# Mutating a nanobody against an AcrR-family regulator

The target is a DNA-binding transcriptional regulator of the AcrR family, from Actinomycetes.

Target sequence: MALNGRKAQAARNDEIIVAAAREVFIADPSAPIAAVADHAGVGISALYRRYPSKDDLLRKLCFDGLMTHIETLEAALADDGDAWTVFETFMRRVVEKDTHSITIALAGKFTPSEELYDAAARAGRLGTELMDRTRKAGAIRADFSDADLGAVFEQLAAIHIGDEERTSALRQRYLTLVLDGLRTATTPLPGTPPTLEERAQRWAVP

Starting nanobody: EVQLVESGGGVVQPGGSLRLSCVASRINISYFPMAWYRQTPGNQRDWLATINPKGSTNYADSVKGRFTVSRDNAKNTVYLQMNSLRPEDTALYYCRDKWNDYWGQGTLVTVSS

Predicted structure:
Amino acid sequence: MALNGRKAQAARNDEIIVAAAREVFIADPSAPIAAVADHAGVGISALYRRYPSKDDLLRKLCFDGLMTHIETLEAALADDGDAWTVFETFMRRVVEKDTHSITIALAGKFTPSEELYDAAARAGRLGTELMDRTRKAGAIRADFSDADLGAVFEQLAAIHIGDEERTSALRQRYLTLVLDGLRTATTPLPGTPPTLEERAQRWAVP
Amino acid sequence: EVQLVESGGGVVQPGGSLRLSCVASRINISYFPMAWYRQTPGNQRDWLATINPKGSTNYADSVKGRFTVSRDNAKNTVYLQMNSLRPEDTALYYCRDKWNDYWGQGTLVTVSS
């Protein structure tokens, strides 16, 4: 079917554009859209045909990150295995896929779509469900909250040392320290976790 | 805990107007996208309008031009101004914090000829 070839090429071009945009905007959130076209090796008109504005592209990048996070949460929730092993696998997958670097870079740079808001709400509900299950099983320390989880991912996403492969390896190295501390509660966590307002302020559109 | 309480519903004739209010407690709505939905019996909740923290708004096609969402952060309140009401606007109207997924209990609007 001739449509299959055209649809396959369009899908491949979109994947190339999204990957290039992710690299460009993590490095420089203020970069012009033309830099994405250059990096992707596509014509500027082909880019605008798929993403009529920079905001459309930024929404897509953040939406894709949220969908990846949702998929990782869904996989963890569907796994009936040992609670710690499920939780550890989830944590390592989120860090490996690095769903947080793009949202940190682009926080406040665009107006979210209704679709993006719905995805964020779903990710939040699934995250709460996973955390509740894990704590109920006694697999992680009781004083670690849903609000603390996002801060762990954020601090690991802040690591940028060497190339992508080296950065990924270091994020996994330091995640191991965090996981050990989550499993074994020898010192109470000081203070209280972030409030909803404090978390929102760091991600809020200006 | 966190509460969203809608008010301002009632019975109105076609062509009439109502203003709904949603007062939040134990959460500061200035940080969050707030939205209005409506639901008729036997159907899912339909999104109507969103107001973002910075004040930008977005509307469903079915209400664009007739409904206006606004917020008063000092009163921790979101409003829905509904003009040119039609019998098909009869529904239970809900306020929602879209970021944290909090919902109000709803306020009933009846548009009857």

The site includes a helical stretch carrying Glu114, Tyr117, Asp118 and Arg125, another running from Leu196 to Trp203, and the loops beside them. Numbering is sequential along each chain and follows no antibody scheme. Residues cited from 111 upward are the target's, and all lower ones are the nanobody's.

Every structure and binding outcome here is a computer prediction, not a measurement. Each trial is built on and compared with the baseline, the best design up to that point.

## Phe32Pro

Q: Phe32 in CDR1 rests against the target's Leu196, Glu197 and Ala200. What does Phe32Pro do?

A: It is expected to hurt badly, and no reliable complex emerges. Proline probably cannot cover the same surface, and it also constrains the backbone.

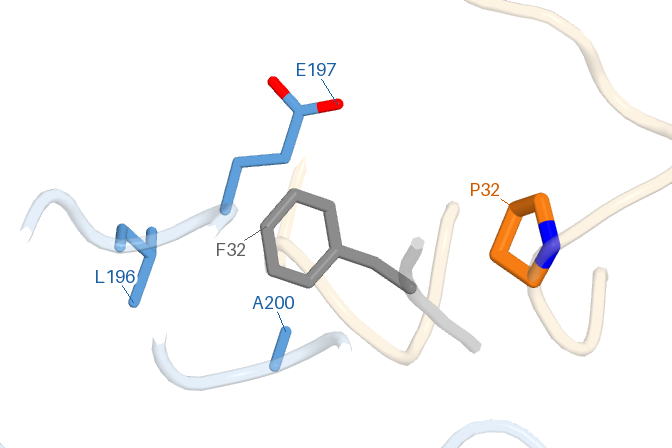
Phe32Pro beside Leu196, Glu197 and Ala200, with the old side chain gray, the new one orange and target residues blue. Throughout, dashed lines are the polar contacts of just the one model drawn; the text follows the consensus of the predictions, so the two can differ.

## Ile27Asn + Asn58Lys + Asn100Glu

Q: Ile27 in CDR1 and Asn100 in CDR3 both lean on Leu196, while Asn58 in CDR2 grazes Glu114. How does Ile27Asn + Asn58Lys + Asn100Glu fare?

A: This is expected to be a much weaker binder, with no dependable placement. More polar groups may suit the leucine poorly, but no single mutation can be blamed.

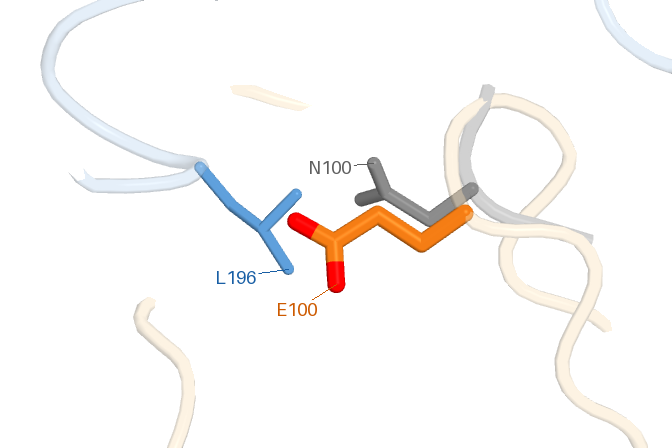
Asn100Glu near Leu196, overlaid on the baseline pose.

## Phe32Tyr

Q: Phe32Tyr keeps the ring that meets Leu196, Glu197 and Ala200 and adds a hydroxyl. What follows?

A: Even this small change is expected to hurt greatly, leaving the binding geometry uncertain. The hydroxyl may lack room or a hydrogen-bond partner on this partly nonpolar patch.

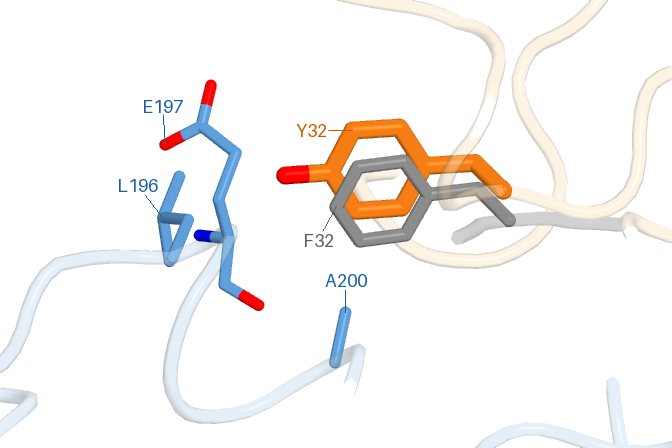
Phe32Tyr with Leu196, Glu197 and Ala200.

## Pro33Tyr + Lys54Glu + Lys98Tyr

Q: Pro33 in CDR1 and Lys98 in CDR3 contact Tyr117, and Lys98 forms salt bridges with Glu114 and Asp118. Lys54 in CDR2 lies against Val205 and Pro206, hydrogen-bonding to the latter's backbone. What comes of Pro33Tyr + Lys54Glu + Lys98Tyr?

A: A far weaker binder is expected, and its position is unresolved. The added rings might crowd Tyr117, though their effects cannot be separated from the charge reversal.

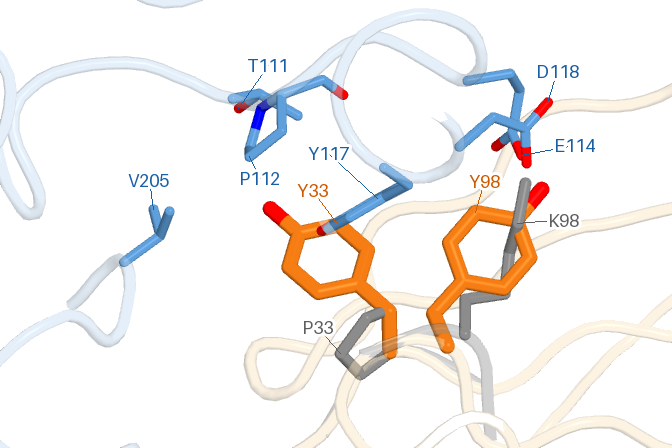
Lys98Tyr and Pro33Tyr near Glu114, Tyr117 and Asp118, overlaid on the baseline pose.

## Ile27Met + Tyr31Lys + Thr50Asp

Q: Ile27 touches Leu196, Tyr31 in CDR1 lies along Glu197 and Gln201, and Thr50 in CDR2 hydrogen-bonds to Glu114. What about Ile27Met + Tyr31Lys + Thr50Asp?

A: Together they are expected to hurt severely, and no convincing arrangement appears. Asp50 could repel Glu114, and losing the Tyr31 ring may add to the cost.

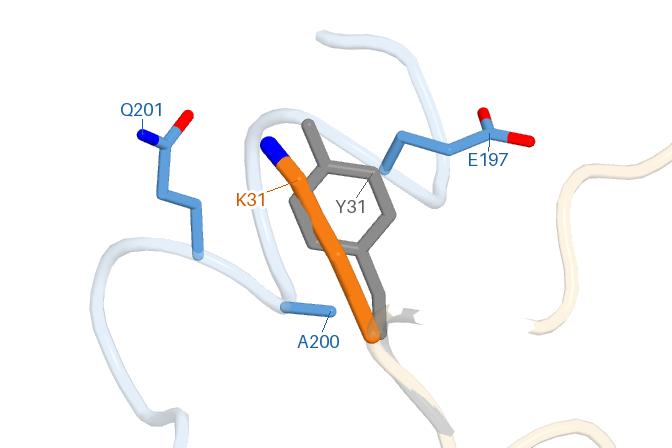
Tyr31Lys with Glu197, Ala200 and Gln201, overlaid on the baseline pose.

## Tyr31Glu

Q: What happens when Tyr31Glu alone replaces the ring lying on Glu197 and Gln201?

A: Binding is expected to be much weaker, and the new contacts cannot be trusted. A broad packing surface is gone, and the acid that replaces it probably repels Glu197.

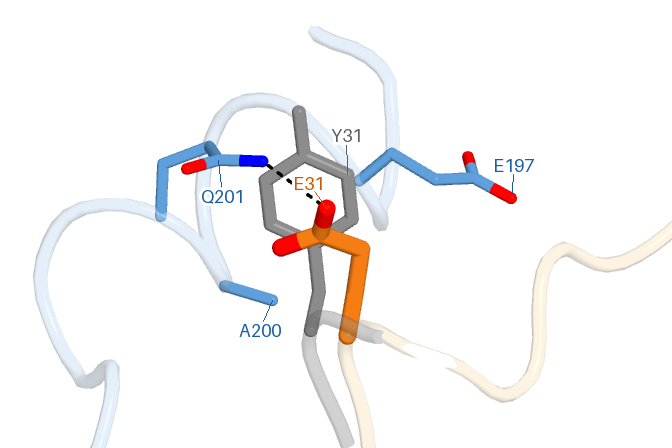
Tyr31Glu beside Glu197, Ala200 and Gln201.

## Tyr31Asp + Phe32Tyr + Trp99Tyr

Q: Tyr31 and Phe32 cover the helix around Glu197, while Trp99 in CDR3 meets Tyr117 and Trp203. Where does Tyr31Asp + Phe32Tyr + Trp99Tyr lead?

A: It is expected to be a far weaker binder, without a settled pose. Phe32Tyr is already costly alone, so this says little about Trp99 itself.

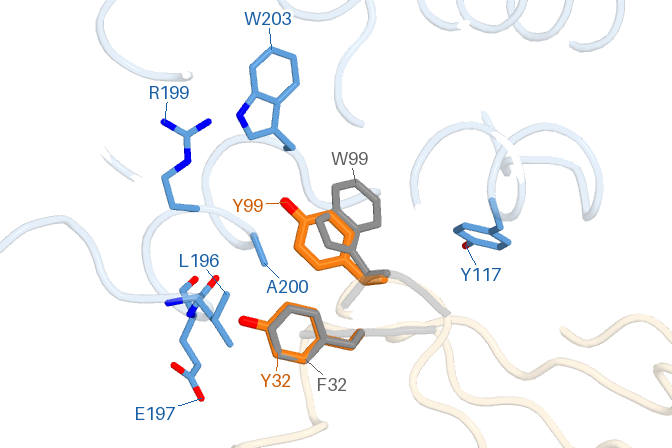
Trp99Tyr and Phe32Tyr among Tyr117, Leu196, Glu197 and Trp203, overlaid on the baseline pose.

## Phe32Leu + Lys98Leu + Asn100Pro

Q: Phe32 and Asn100 share Leu196, and Lys98 pairs with Glu114 and Asp118. How does Phe32Leu + Lys98Leu + Asn100Pro compare?

A: The set is expected to hurt a great deal, and no credible complex forms. Leu98 offers the acids no polar partner, but the lost ring or a stiffer CDR3 could matter as much.

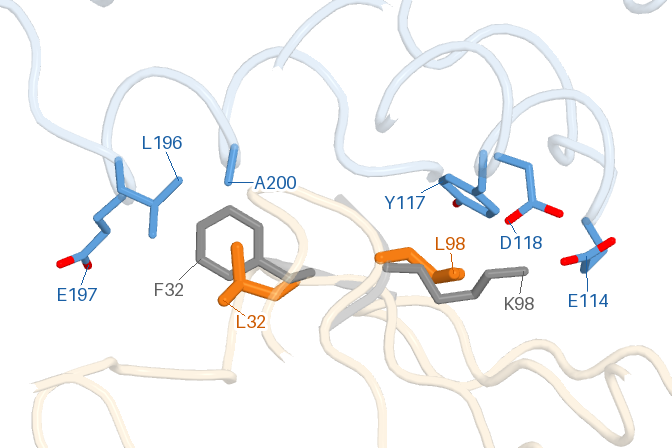
Lys98Leu and Phe32Leu with Glu114, Tyr117, Asp118, Leu196, Glu197 and Ala200.

## Thr50Ile

Q: Thr50 touches Glu114 and hydrogen-bonds to it. What is the effect of Thr50Ile?

A: Expect a much weaker binder, whose docking is uncertain. Isoleucine keeps the branched shape but cannot donate a side-chain hydrogen bond, which suggests Glu114 needs a polar neighbor here.

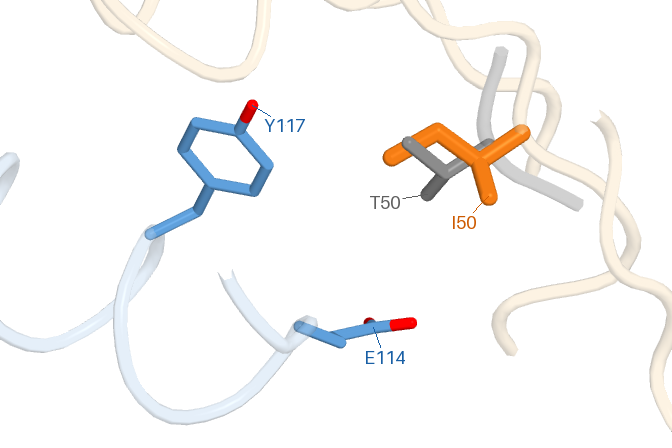
Thr50Ile next to Glu114 and Tyr117.

## Tyr31His

Q: Tyr31His changes the ring that contacts Glu197 and Gln201. Which way does it go?

A: It is expected to hurt, though less than Tyr31Glu, and again gives no reliable pose. The smaller, more polar ring may preserve only part of tyrosine's packing.

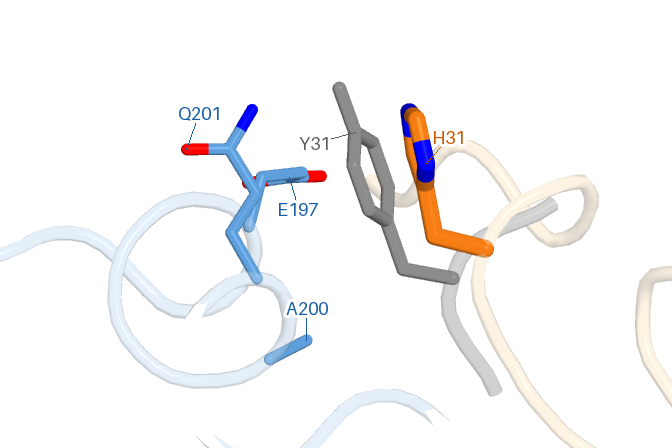
Tyr31His with Glu197, Ala200 and Gln201.

## Lys98Ser

Q: Lys98 forms salt bridges to Glu114 and Asp118 and rests on Tyr117. What does Lys98Ser bring?

A: It is expected to help, and it joins the baseline. Ser98 hydrogen-bonds to Glu114 and still touches Tyr117. Glu114 also gains a hydrogen bond from framework Tyr37 and a salt bridge from Arg96 in CDR3, while Asn28 loses Glu197 and Asn52 loses its bond to Tyr117. The shorter side chain plausibly lets its neighbors gather around Glu114, so giving up a salt bridge need not be a net loss.

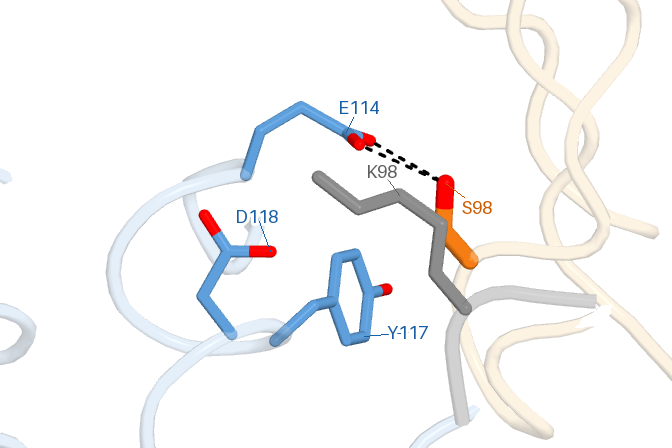
Lys98Ser with Glu114, Tyr117 and Asp118.

## Asn100Ala

Q: In this baseline, Asn100 only brushes Leu196. What does Asn100Ala change?

A: The result is expected to be a stronger binder, and the mutation is kept. Ala100 makes no lasting target contact. Elsewhere, Asn28 regains its backbone hydrogen bond to Glu197, and in CDR2 Asn52 meets Val205 and Pro53 meets Ala204. The benefit seems indirect, perhaps a slight reseating of the loops.

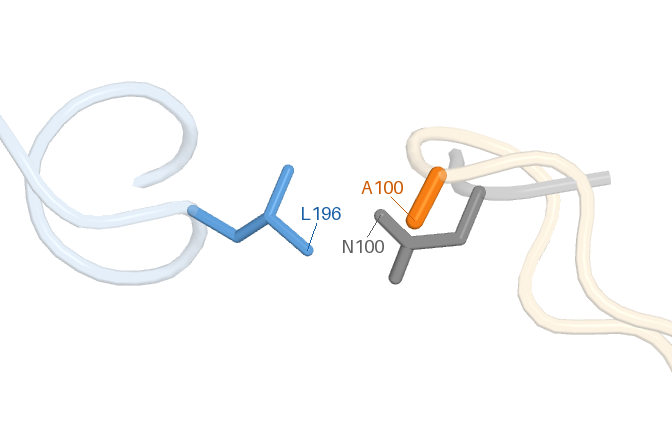
Asn100Ala near Leu196.

## Pro53Tyr

Q: Pro53 now sits against Ala204. What results from Pro53Tyr?

A: It is expected to hurt sharply. Tyr53 still touches Ala204, but Asn52 loses Val205, and Lys54 no longer packs against Val205 or Pro206. The larger ring, or the loss of proline's rigidity, probably shifts CDR2 away from the target's tail.

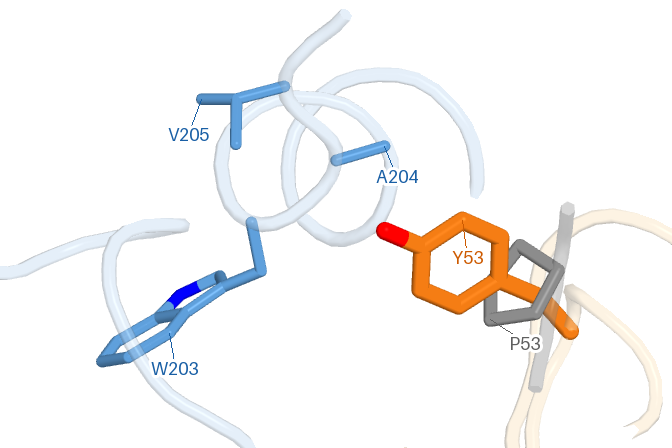
Pro53Tyr beside Trp203, Ala204 and Val205.

## Tyr31Arg + Ser56Thr + Ser98Arg

Q: Tyr31 contacts Glu197 and Gln201, Ser56 in CDR2 hydrogen-bonds to the Pro206 backbone, and Ser98 bonds to Glu114 beside Tyr117. How does Tyr31Arg + Ser56Thr + Ser98Arg turn out?

A: A much weaker binder is expected. Arg31 hydrogen-bonds to Gln201 but leaves Glu197, and Thr56 has no stable contact. Arg98 forms salt bridges with Glu114 and Asp118, yet Arg96 loses its bridge to Glu114, Tyr37 loses its packing there, and Pro53 leaves Ala204. A long cation at 98 may displace better partners, although the other mutations could share the blame.

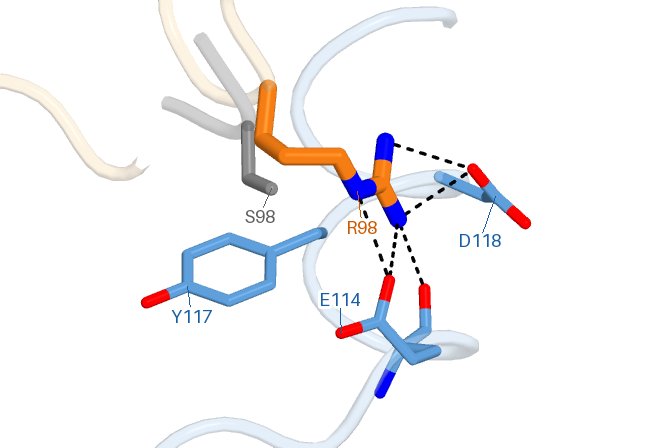
Ser98Arg with Glu114, Tyr117 and Asp118.

## Ser98Asp + Asp101Tyr + Tyr102Pro

Q: Along CDR3, Ser98 bonds to Glu114, Asp101 touches Ala121 and pairs with Arg125, and Tyr102 rests on Leu196. What does Ser98Asp + Asp101Tyr + Tyr102Pro yield?

A: These are expected to hurt heavily, with no trustworthy pose. An acid near Glu114, the removal of Arg125's partner and a lost ring are all plausible causes.

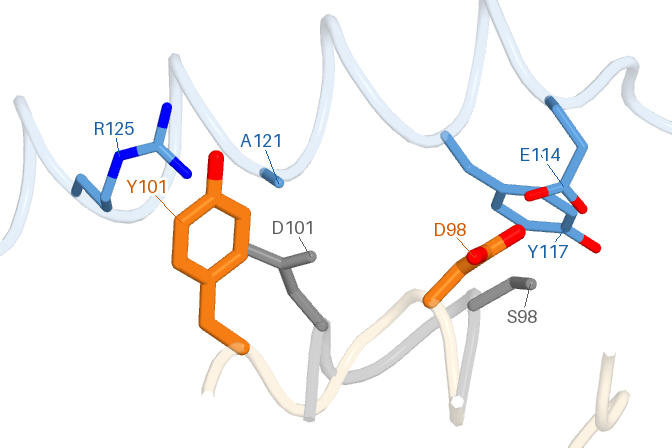
Asp101Tyr and Ser98Asp with Glu114, Tyr117, Ala121 and Arg125, overlaid on the baseline pose.

## Thr50Arg + Gly55Tyr + Asn58Asp

Q: In CDR2, Thr50 now only grazes Glu114, as Gly55 does Pro206 and Asn58 does Thr111. What happens with Thr50Arg + Gly55Tyr + Asn58Asp?

A: The combination is expected to help and becomes the baseline. Arg50 forms a salt bridge with Glu114 and hydrogen-bonds to the Pro112 backbone. Tyr55 has no persistent contact, and Asp58 stays at the edge of Thr111. The contacts point toward arginine's reach and charge, but no trial tests it alone.

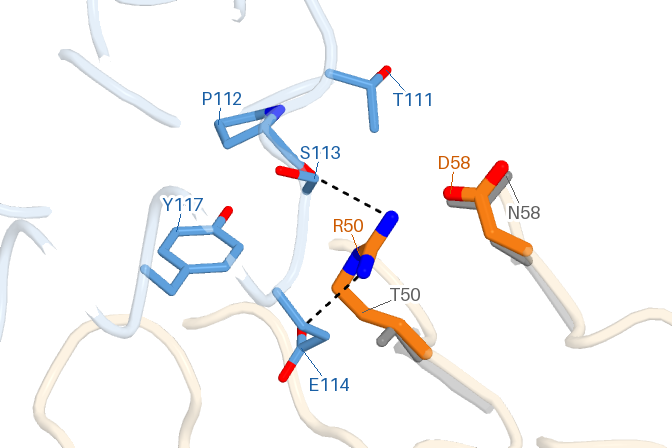
Thr50Arg and Asn58Asp beside the target stretch from Thr111 to Glu114, and Tyr117.

## The resulting design

The best design carries Thr50Arg + Gly55Tyr + Asn58Asp + Lys98Ser + Asn100Ala. It is expected to be a far stronger binder than the start, and its interface is modelled with confidence.

Final sequence: EVQLVESGGGVVQPGGSLRLSCVASRINISYFPMAWYRQTPGNQRDWLARINPKYSTDYADSVKGRFTVSRDNAKNTVYLQMNSLRPEDTALYYCRDSWADYWGQGTLVTVSS

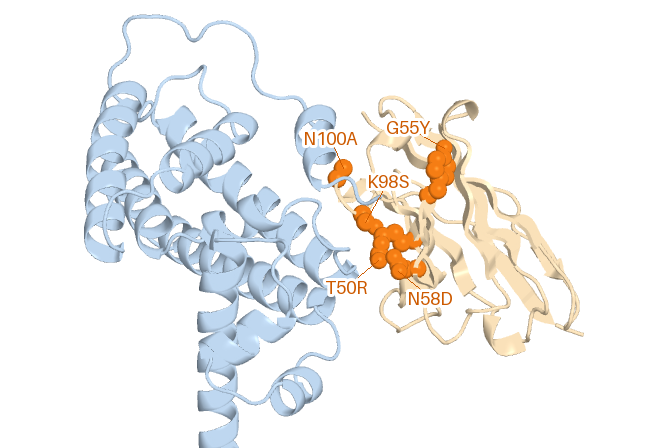
The whole final complex, with the target pale blue, the binder pale orange and the side chains changed from the start as orange spheres.

## What this target wants

The predictions favor surrounding the target's Glu114 with hydrogen-bond donors and positive charge: Tyr37, Arg50, Arg96 and a small polar residue at 98. Arg96 also pairs with Asp118, and an acid at 101 complements Arg125.

On the other helix, they favor tyrosine at 31 against Glu197 and Gln201, and phenylalanine at 32 against Leu196 and Ala200. Trp99 spans Tyr117 and Trp203, Pro33 touches Tyr117 and Tyr102 covers Leu196, though none is tested alone. Pro53, Lys54 and Ser56 hold the target's tail, and a small alanine suits position 100.

The predictions argue against replacing the rings at 31 and 32, even conservatively, and against a nonpolar residue at 50 or a bulky one at 53. More tentatively, they disfavor acids facing Glu114 or Glu197, and long side chains at 98, even ones that form salt bridges.